Researcher: The target is a DUF3791 domain-containing protein from Clostridium tagluense: MEDRQYFLIWCIEAVKRIKGISGSRVYNKLKECDCLKFIIDNYEVIHSESEEYIVEDIVEFCKNRGVLFK

The starting binder is a nanobody, numbered sequentially along its chain: EVQLVESGGGLVQPGGSLRLSCAASGGSSSSNSMGWFRQAPGKEREFVAAIYWDKGRTAYADSVKGRFTISADNSKNTAYLQMNSLKPEDTAVYYCAKGVSFLFADWGQGTLVTVSS

Predicted complex (target, then binder):
Amino acid sequence: MEDRQYFLIWCIEAVKRIKGISGSRVYNKLKECDCLKFIIDNYEVIHSESEEYIVEDIVEFCKNRGVLFK
Amino acid sequence: EVQLVESGGGLVQPGGSLRLSCAASGGSSSSNSMGWFRQAPGKEREFVAAIYWDKGRTAYADSVKGRFTISADNSKNTAYLQMNSLKPEDTAVYYCAKGVSFLFADWGQGTLVTVSS
């Protein structure tokens, strides 16, 4: 639980850095498409990936659900 | 709605091999990944292997690296799990999953694999 919660915070920071938007806006976009749950549920698969791949996974998942990052 | 049907489970002796299949139908046309998870009696479901065919990416749990191989046939919407050098600890119900990238959202009903003497 703690590791997955820490990882979720790290994912928000990674998307923030790569997409250049505020952390609160990242959080709201992930919440809108229910991506927060899927990051936690798929931790075992994605936590060992590079930052670039993790952000790609998140952005593509959200895009599939109609939530875009600038 | 996506429907996932696993097949290929059964009883096999230690050191043996099995090949699991998962056929996907219906659902989102934008899905681009499939994966395998397993759940042994009294344990939490755990990741086994995944493939993201648009990018040619695969991932494996440490416990199966070198023994299991995931592959996909996009023309048939089917993923395969080749399981070699099977051990009693591989005994579990194996679930197929489908998603976008490595974020899986849809699940099959499972197929039982028993590795026993």

What is the site like?

Modeller: It is mostly helical. Target F38, V45, I46 and F61 offer hydrophobic surface to the binder's CDR3, while acidic E49, E56 and D57 face CDR2. Binder framework residues F37 and F47 also meet target V45. All structures and binding effects here are predictions, not measurements.

Researcher: Binder R57 forms salt bridges with target E49, E56 and D57 and rests on Y53. Binder F104 touches N42 and V45, its backbone hydrogen-bonding to N42. Does R57Q+F104Q leave affinity intact?

Modeller: No, predicted affinity drops sharply, and no reliable pose emerges. Losing either the charge or the aromatic ring could be responsible.

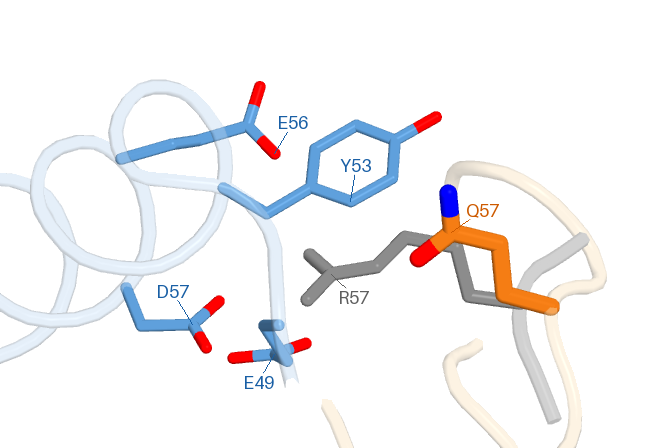
R57Q on the parent's pose near target E49, E56 and D57, with old side chains gray, new ones orange and target residues blue. In every panel, a dashed line is a polar contact in that particular model; the text goes by what most predictions agree on, which may be fewer bonds.

Researcher: Binder S28 has no steady contact, V100 meets target E60, F61 and N64, and L103 meets F38, N42, I46 and F61. Is S28L+V100W+L103I tighter or looser than the parent?

Modeller: Much looser in the model, with no dependable placement. Tryptophan may be too bulky, or isoleucine branched in the wrong place.

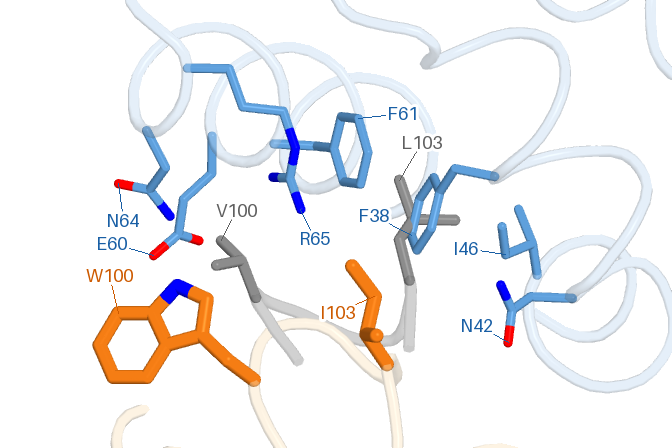
L103I and V100W near target F38, I46 and F61.

Researcher: Binder K55 pairs with target E56, and F102 lies against V45. Would K55R+F102L+F104Y, which also alters the ring by N42, hurt binding?

Modeller: Yes, it's predicted to hurt badly, leaving the pose uncertain. Arginine keeps the charge, so I suspect the CDR3 mutations.

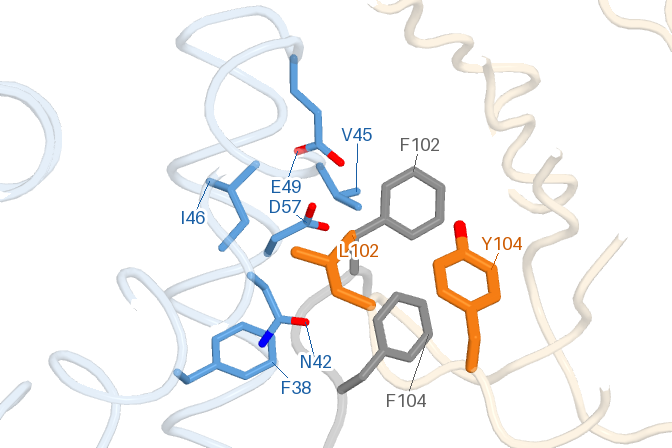
F102L and F104Y near target N42 and V45.

Researcher: Binder A50 only grazes target V45. Does affinity survive A50Y+R57L+F102W, which also changes that residue's partner F102 and the salt-bridging arginine?

Modeller: No, computed affinity falls steeply, without a settled pose. Leucine cannot form salt bridges, and the larger rings may crowd V45.

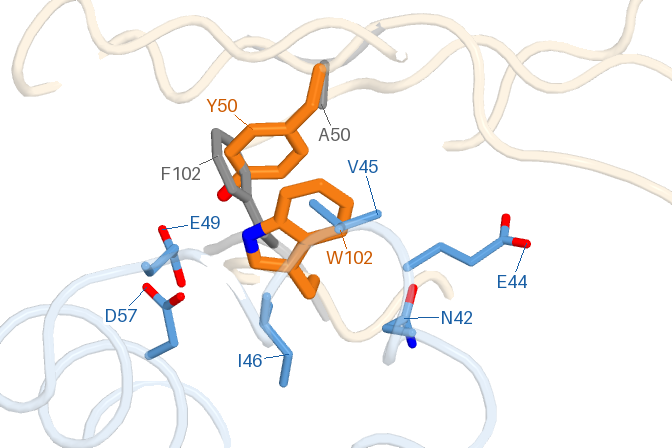
F102W and A50Y on the parent's pose near target V45.

Researcher: Binder N32 hydrogen-bonds to target E60, while L103 and F104 flank N42. Does N32T+L103Y+F104Y bind more tightly or loosely?

Modeller: Far more loosely, by prediction, and its position is unclear. Tyrosine at 103 may overfill a hydrophobic spot.

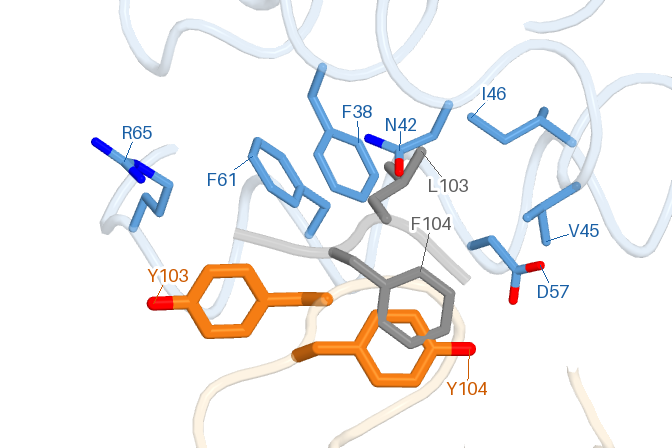
L103Y and F104Y near target F38, N42 and F61.

Researcher: Binder S101 touches target D57 and hydrogen-bonds to its backbone, and F102 sits on V45. Would S101A+F102Y hurt?

Modeller: No, it's predicted to help, and becomes the parent. A101 still touches D57 without the hydrogen bond, so that bond seems dispensable. Y102 keeps V45 and reaches E49. Either mutation could supply the gain.

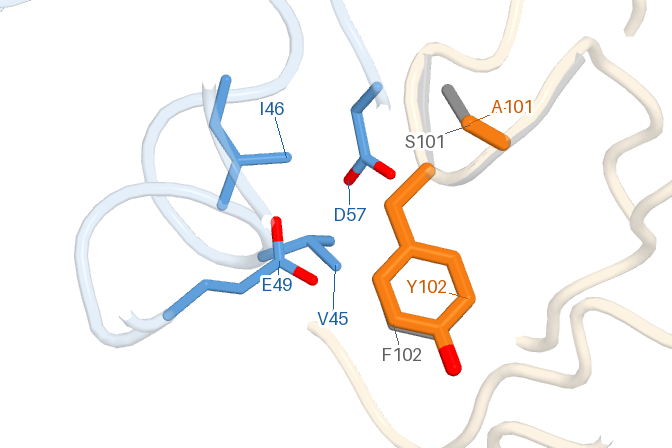
F102Y and S101A near target V45, E49 and D57.

Researcher: R57Y+V100E+A101L replaces the binder residues facing the acidic cluster, F61 and D57, respectively. Is affinity intact?

Modeller: No, a large drop is expected, with no trustworthy pose. Removing a positive charge and adding a negative one beside target E60 probably suits this acidic surface poorly.

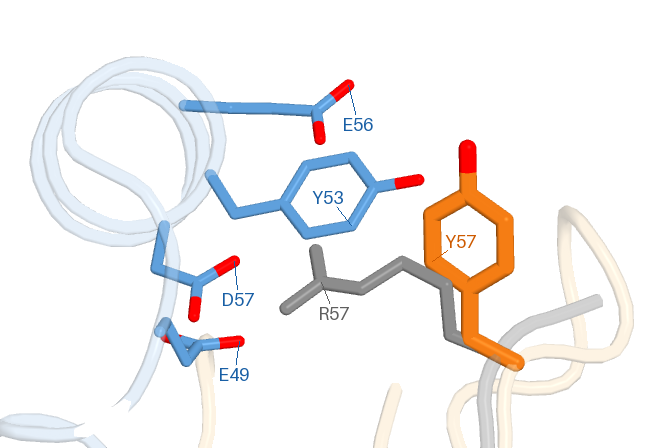
R57Y on the parent's pose near target E49, E56 and D57.

Researcher: Binder A105 contacts target F38. With the arginine's salt bridges also in play, is R57T+A105V tighter or looser?

Modeller: Predicted to be much looser, with no clear binding mode. Threonine is short and neutral, though valine might also crowd F38.

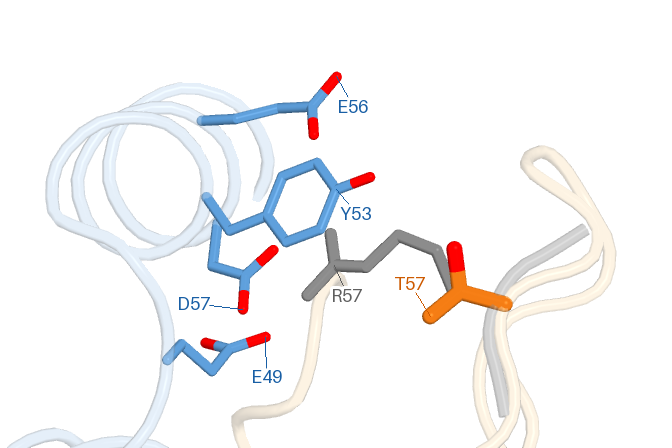
R57T on the parent's pose near target E49, Y53 and D57.

Researcher: Would N32S+R57K+L103G hurt? Those binder positions meet target E60, the acidic cluster and the patch around I46.

Modeller: Yes, severely in the prediction, which finds no firm pose. Glycine strips away leucine's packing, so this cannot tell us whether lysine could replace arginine.

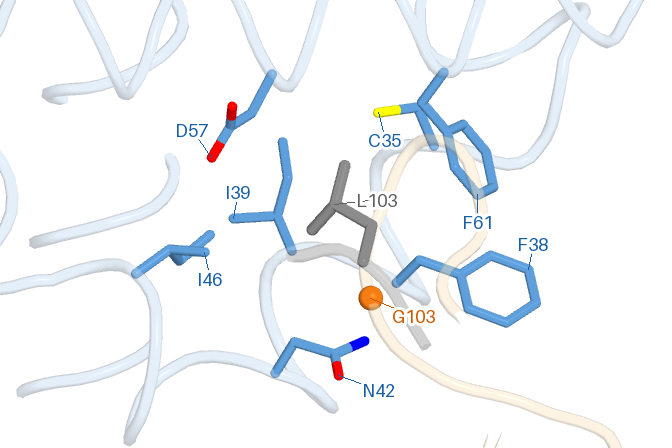
L103G on the parent's pose near target F38, I46 and F61.

Researcher: Binder Y102 touches target V45 and E49, L103 covers the hydrophobic patch, and F104 meets N42. Does Y102F+L103F+F104E preserve affinity?

Modeller: No, modelled affinity plunges and the pose is unresolved. The starting design accommodates F102, which points toward the bulk at 103 or the charge at 104.

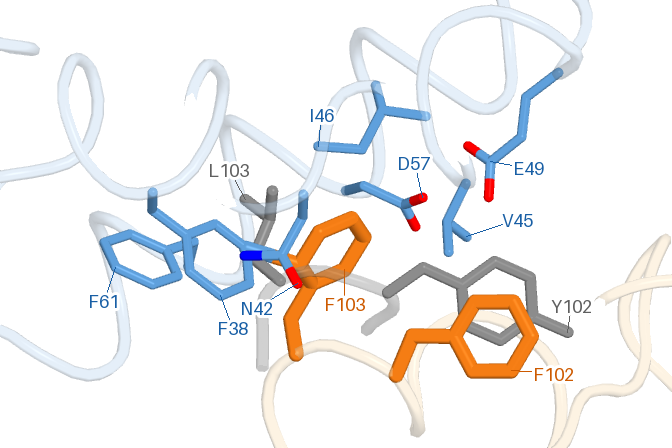
L103F and Y102F near target V45, I46 and F61.

Researcher: Binder K55 pairs with target E56, V100 meets E60, F61 and N64, and A105 touches F38. Is K55R+V100A+A105S tighter or looser?

Modeller: Tighter, the model predicts, so this is the new parent. Each new residue keeps its predecessor's partners. Binder A101 gains E60, and L103 trades F38 for I58. CDR3 may settle differently, but no mutation can be credited alone.

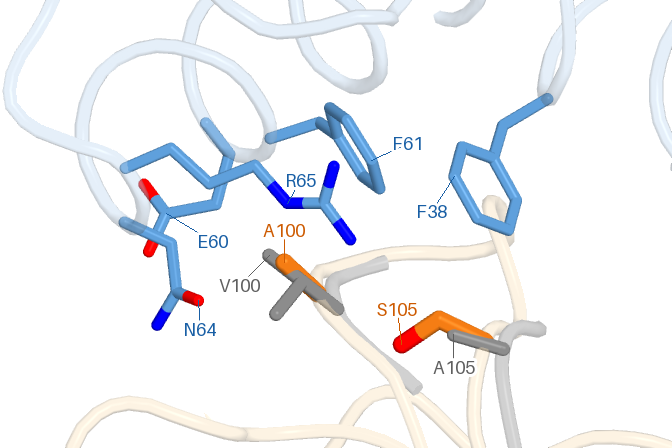
V100A and A105S near target F38, E60, F61 and N64.

Researcher: Binder S30's backbone hydrogen-bonds to target N64, Y102 meets V45 and E49, and F104 meets N42. Would S30G+Y102H+F104I hurt?

Modeller: Yes, it's expected to hurt greatly, with no convincing pose. Histidine is less hydrophobic, isoleucine lacks a flat ring, and glycine may loosen CDR1.

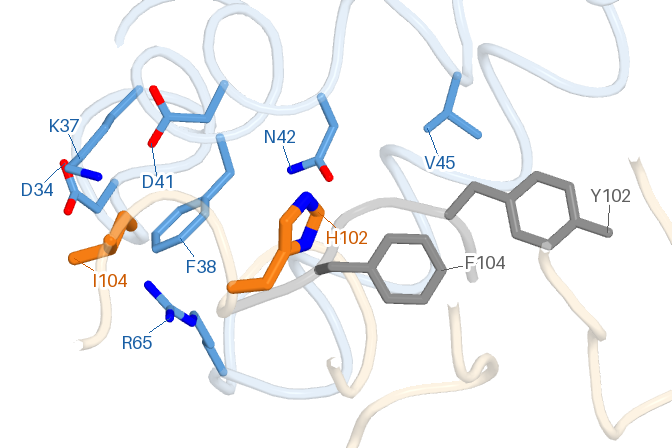
Y102H and F104I on the parent's pose near target N42 and V45.

Researcher: Does Y102R+F104Y+S105G, at the binder's contacts with target V45, N42 and F38, leave affinity intact?

Modeller: No, it falls a long way in the prediction, and placement is doubtful. Arginine may cover V45 poorly. F104Y has also accompanied earlier losses, though never alone.

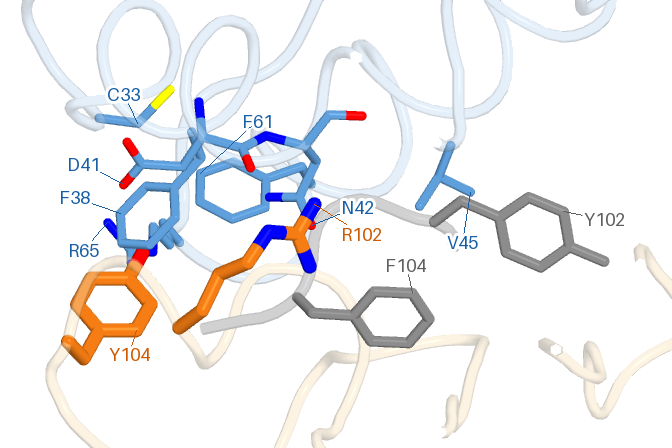
Y102R and F104Y on the parent's pose near target F38, N42 and V45.

Researcher: Binder A50 has no steady contact, A100 meets target E60, F61 and N64, and Y102 meets V45 and E49. Is A50G+A100V+Y102F tighter or looser?

Modeller: Predicted tighter, and it is carried forward. G50 has no steady contact either, V100 keeps the same partners, and F102 holds V45 but loses E49. Binder A101 loses E60 and L103 loses I58. The contacts don't explain the gain. Positions 100 and 102 are back to their starting residues, so neither earlier substitution there seems essential.

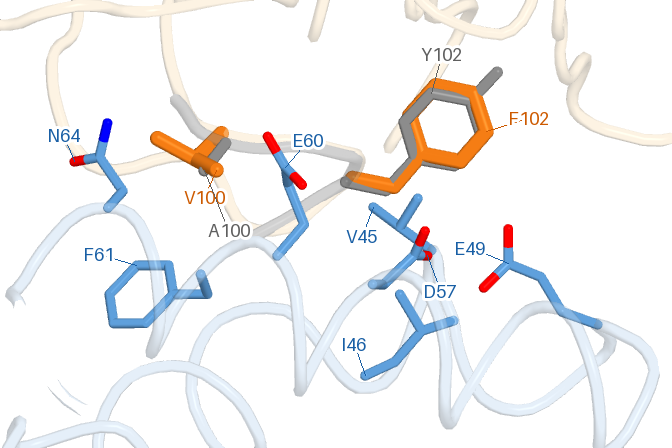
A100V and Y102F near target V45, E49 and F61.

Researcher: Binder F102 touches target V45, L103 touches N42, I46 and F61, and S105 touches F38. Would F102G+L103I+S105K hurt?

Modeller: Yes, heavily, according to the model, which cannot place it reliably. Glycine removes a ring from V45, and the other mutations may compound that.

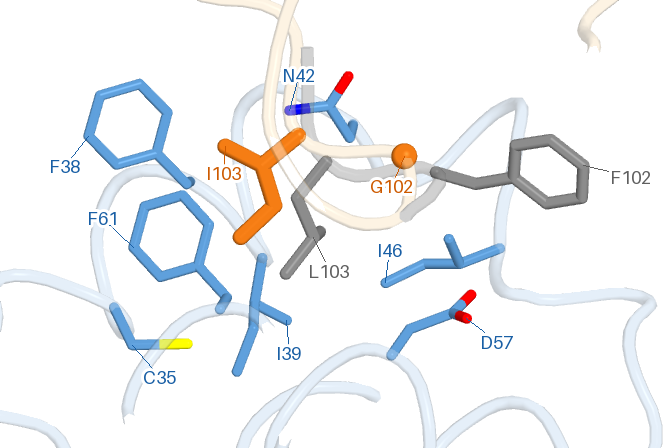
L103I and F102G on the parent's pose near target F38, I46 and F61.

Researcher: Binder Y52 brushes target E56, D57 and E60. Does Y52L+F102Q+L103Q, which also changes the contacts with V45 and I46, maintain affinity?

Modeller: No, predicted affinity drops steeply, with no stable pose. Polar glutamines are probably poor partners for that hydrophobic surface.

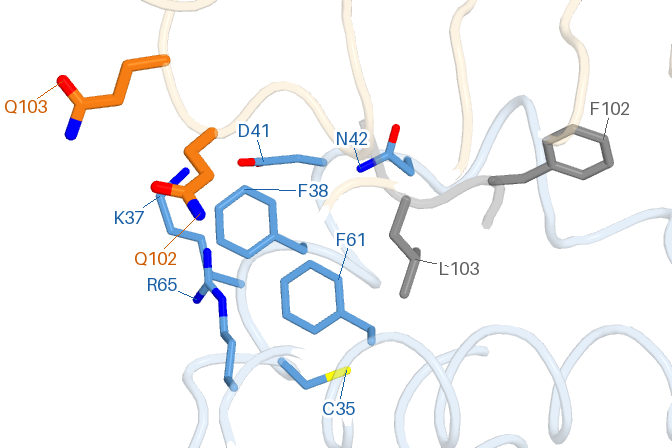
L103Q and F102Q on the parent's pose near target F38, N42 and F61.

Researcher: At those same positions, with the same contacts, is Y52R+F102N+L103F tighter or looser?

Modeller: Computed to be far looser, and the pose is uncertain. Arginine could complement the nearby acids, but any benefit seems outweighed by the CDR3 changes.

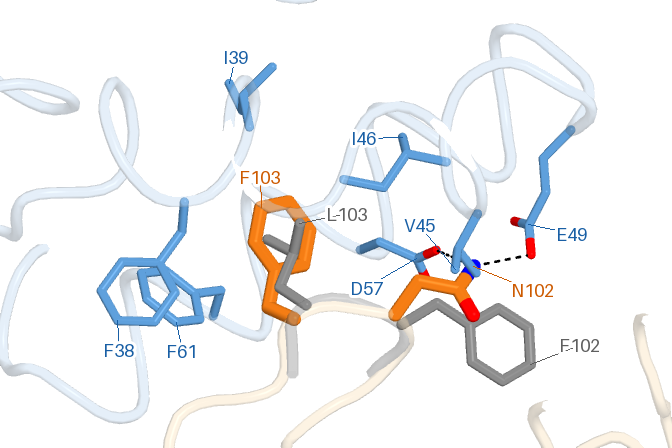
L103F and F102N near target V45, I46 and F61.

Researcher: Binder S30 hydrogen-bonds to target N64, including through its backbone, and V100 meets E60, F61 and N64. Would S30P+V100S hurt?

Modeller: Yes, a large loss is predicted, without a credible pose. Proline lacks both serine's hydroxyl and its backbone NH. Since a parent tolerates alanine at 100, serine's polarity there is more suspect than its size.

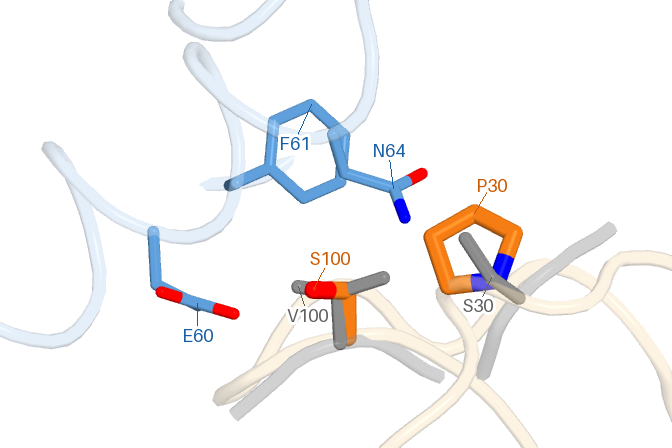
V100S and S30P on the parent's pose near target E60, F61 and N64.

Researcher: Which design comes out best overall?

Modeller: The parent from the A50G+A100V+Y102F step, which carries A50G+K55R+S101A+A105S relative to the start. It is predicted to bind far better, with a confidently modelled interface: EVQLVESGGGLVQPGGSLRLSCAASGGSSSSNSMGWFRQAPGKEREFVAGIYWDRGRTAYADSVKGRFTISADNSKNTAYLQMNSLKPEDTAVYYCAKGVAFLFSDWGQGTLVTVSS

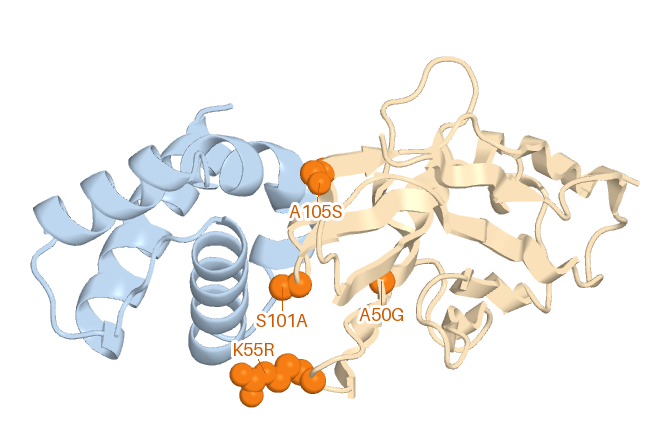
The final complex, with the target pale blue, the binder pale orange and side chains that differ from the start as orange spheres.

Researcher: What does this target want from a binder?

Modeller: The predictions favor a hydrophobic CDR3 beside a positively charged CDR2. On the binder, that means valine or alanine at 100 against target F61, phenylalanine or tyrosine at 102 against V45, leucine at 103 against I46 and F61, and phenylalanine at 104 by N42. Small residues suit 101 and 105. R57 serves the acidic E49, E56 and D57, with arginine or lysine at 55 facing E56. Binder S30 and N32 hydrogen-bond to N64 and E60, while F37 and F47 help cover V45.

The predictions argue against replacing R57, L103 or F104, putting bulky or polar residues at 100, or using anything tried at 102 besides phenylalanine and tyrosine. Every step combines mutations, so these preferences are inferred from patterns across variants.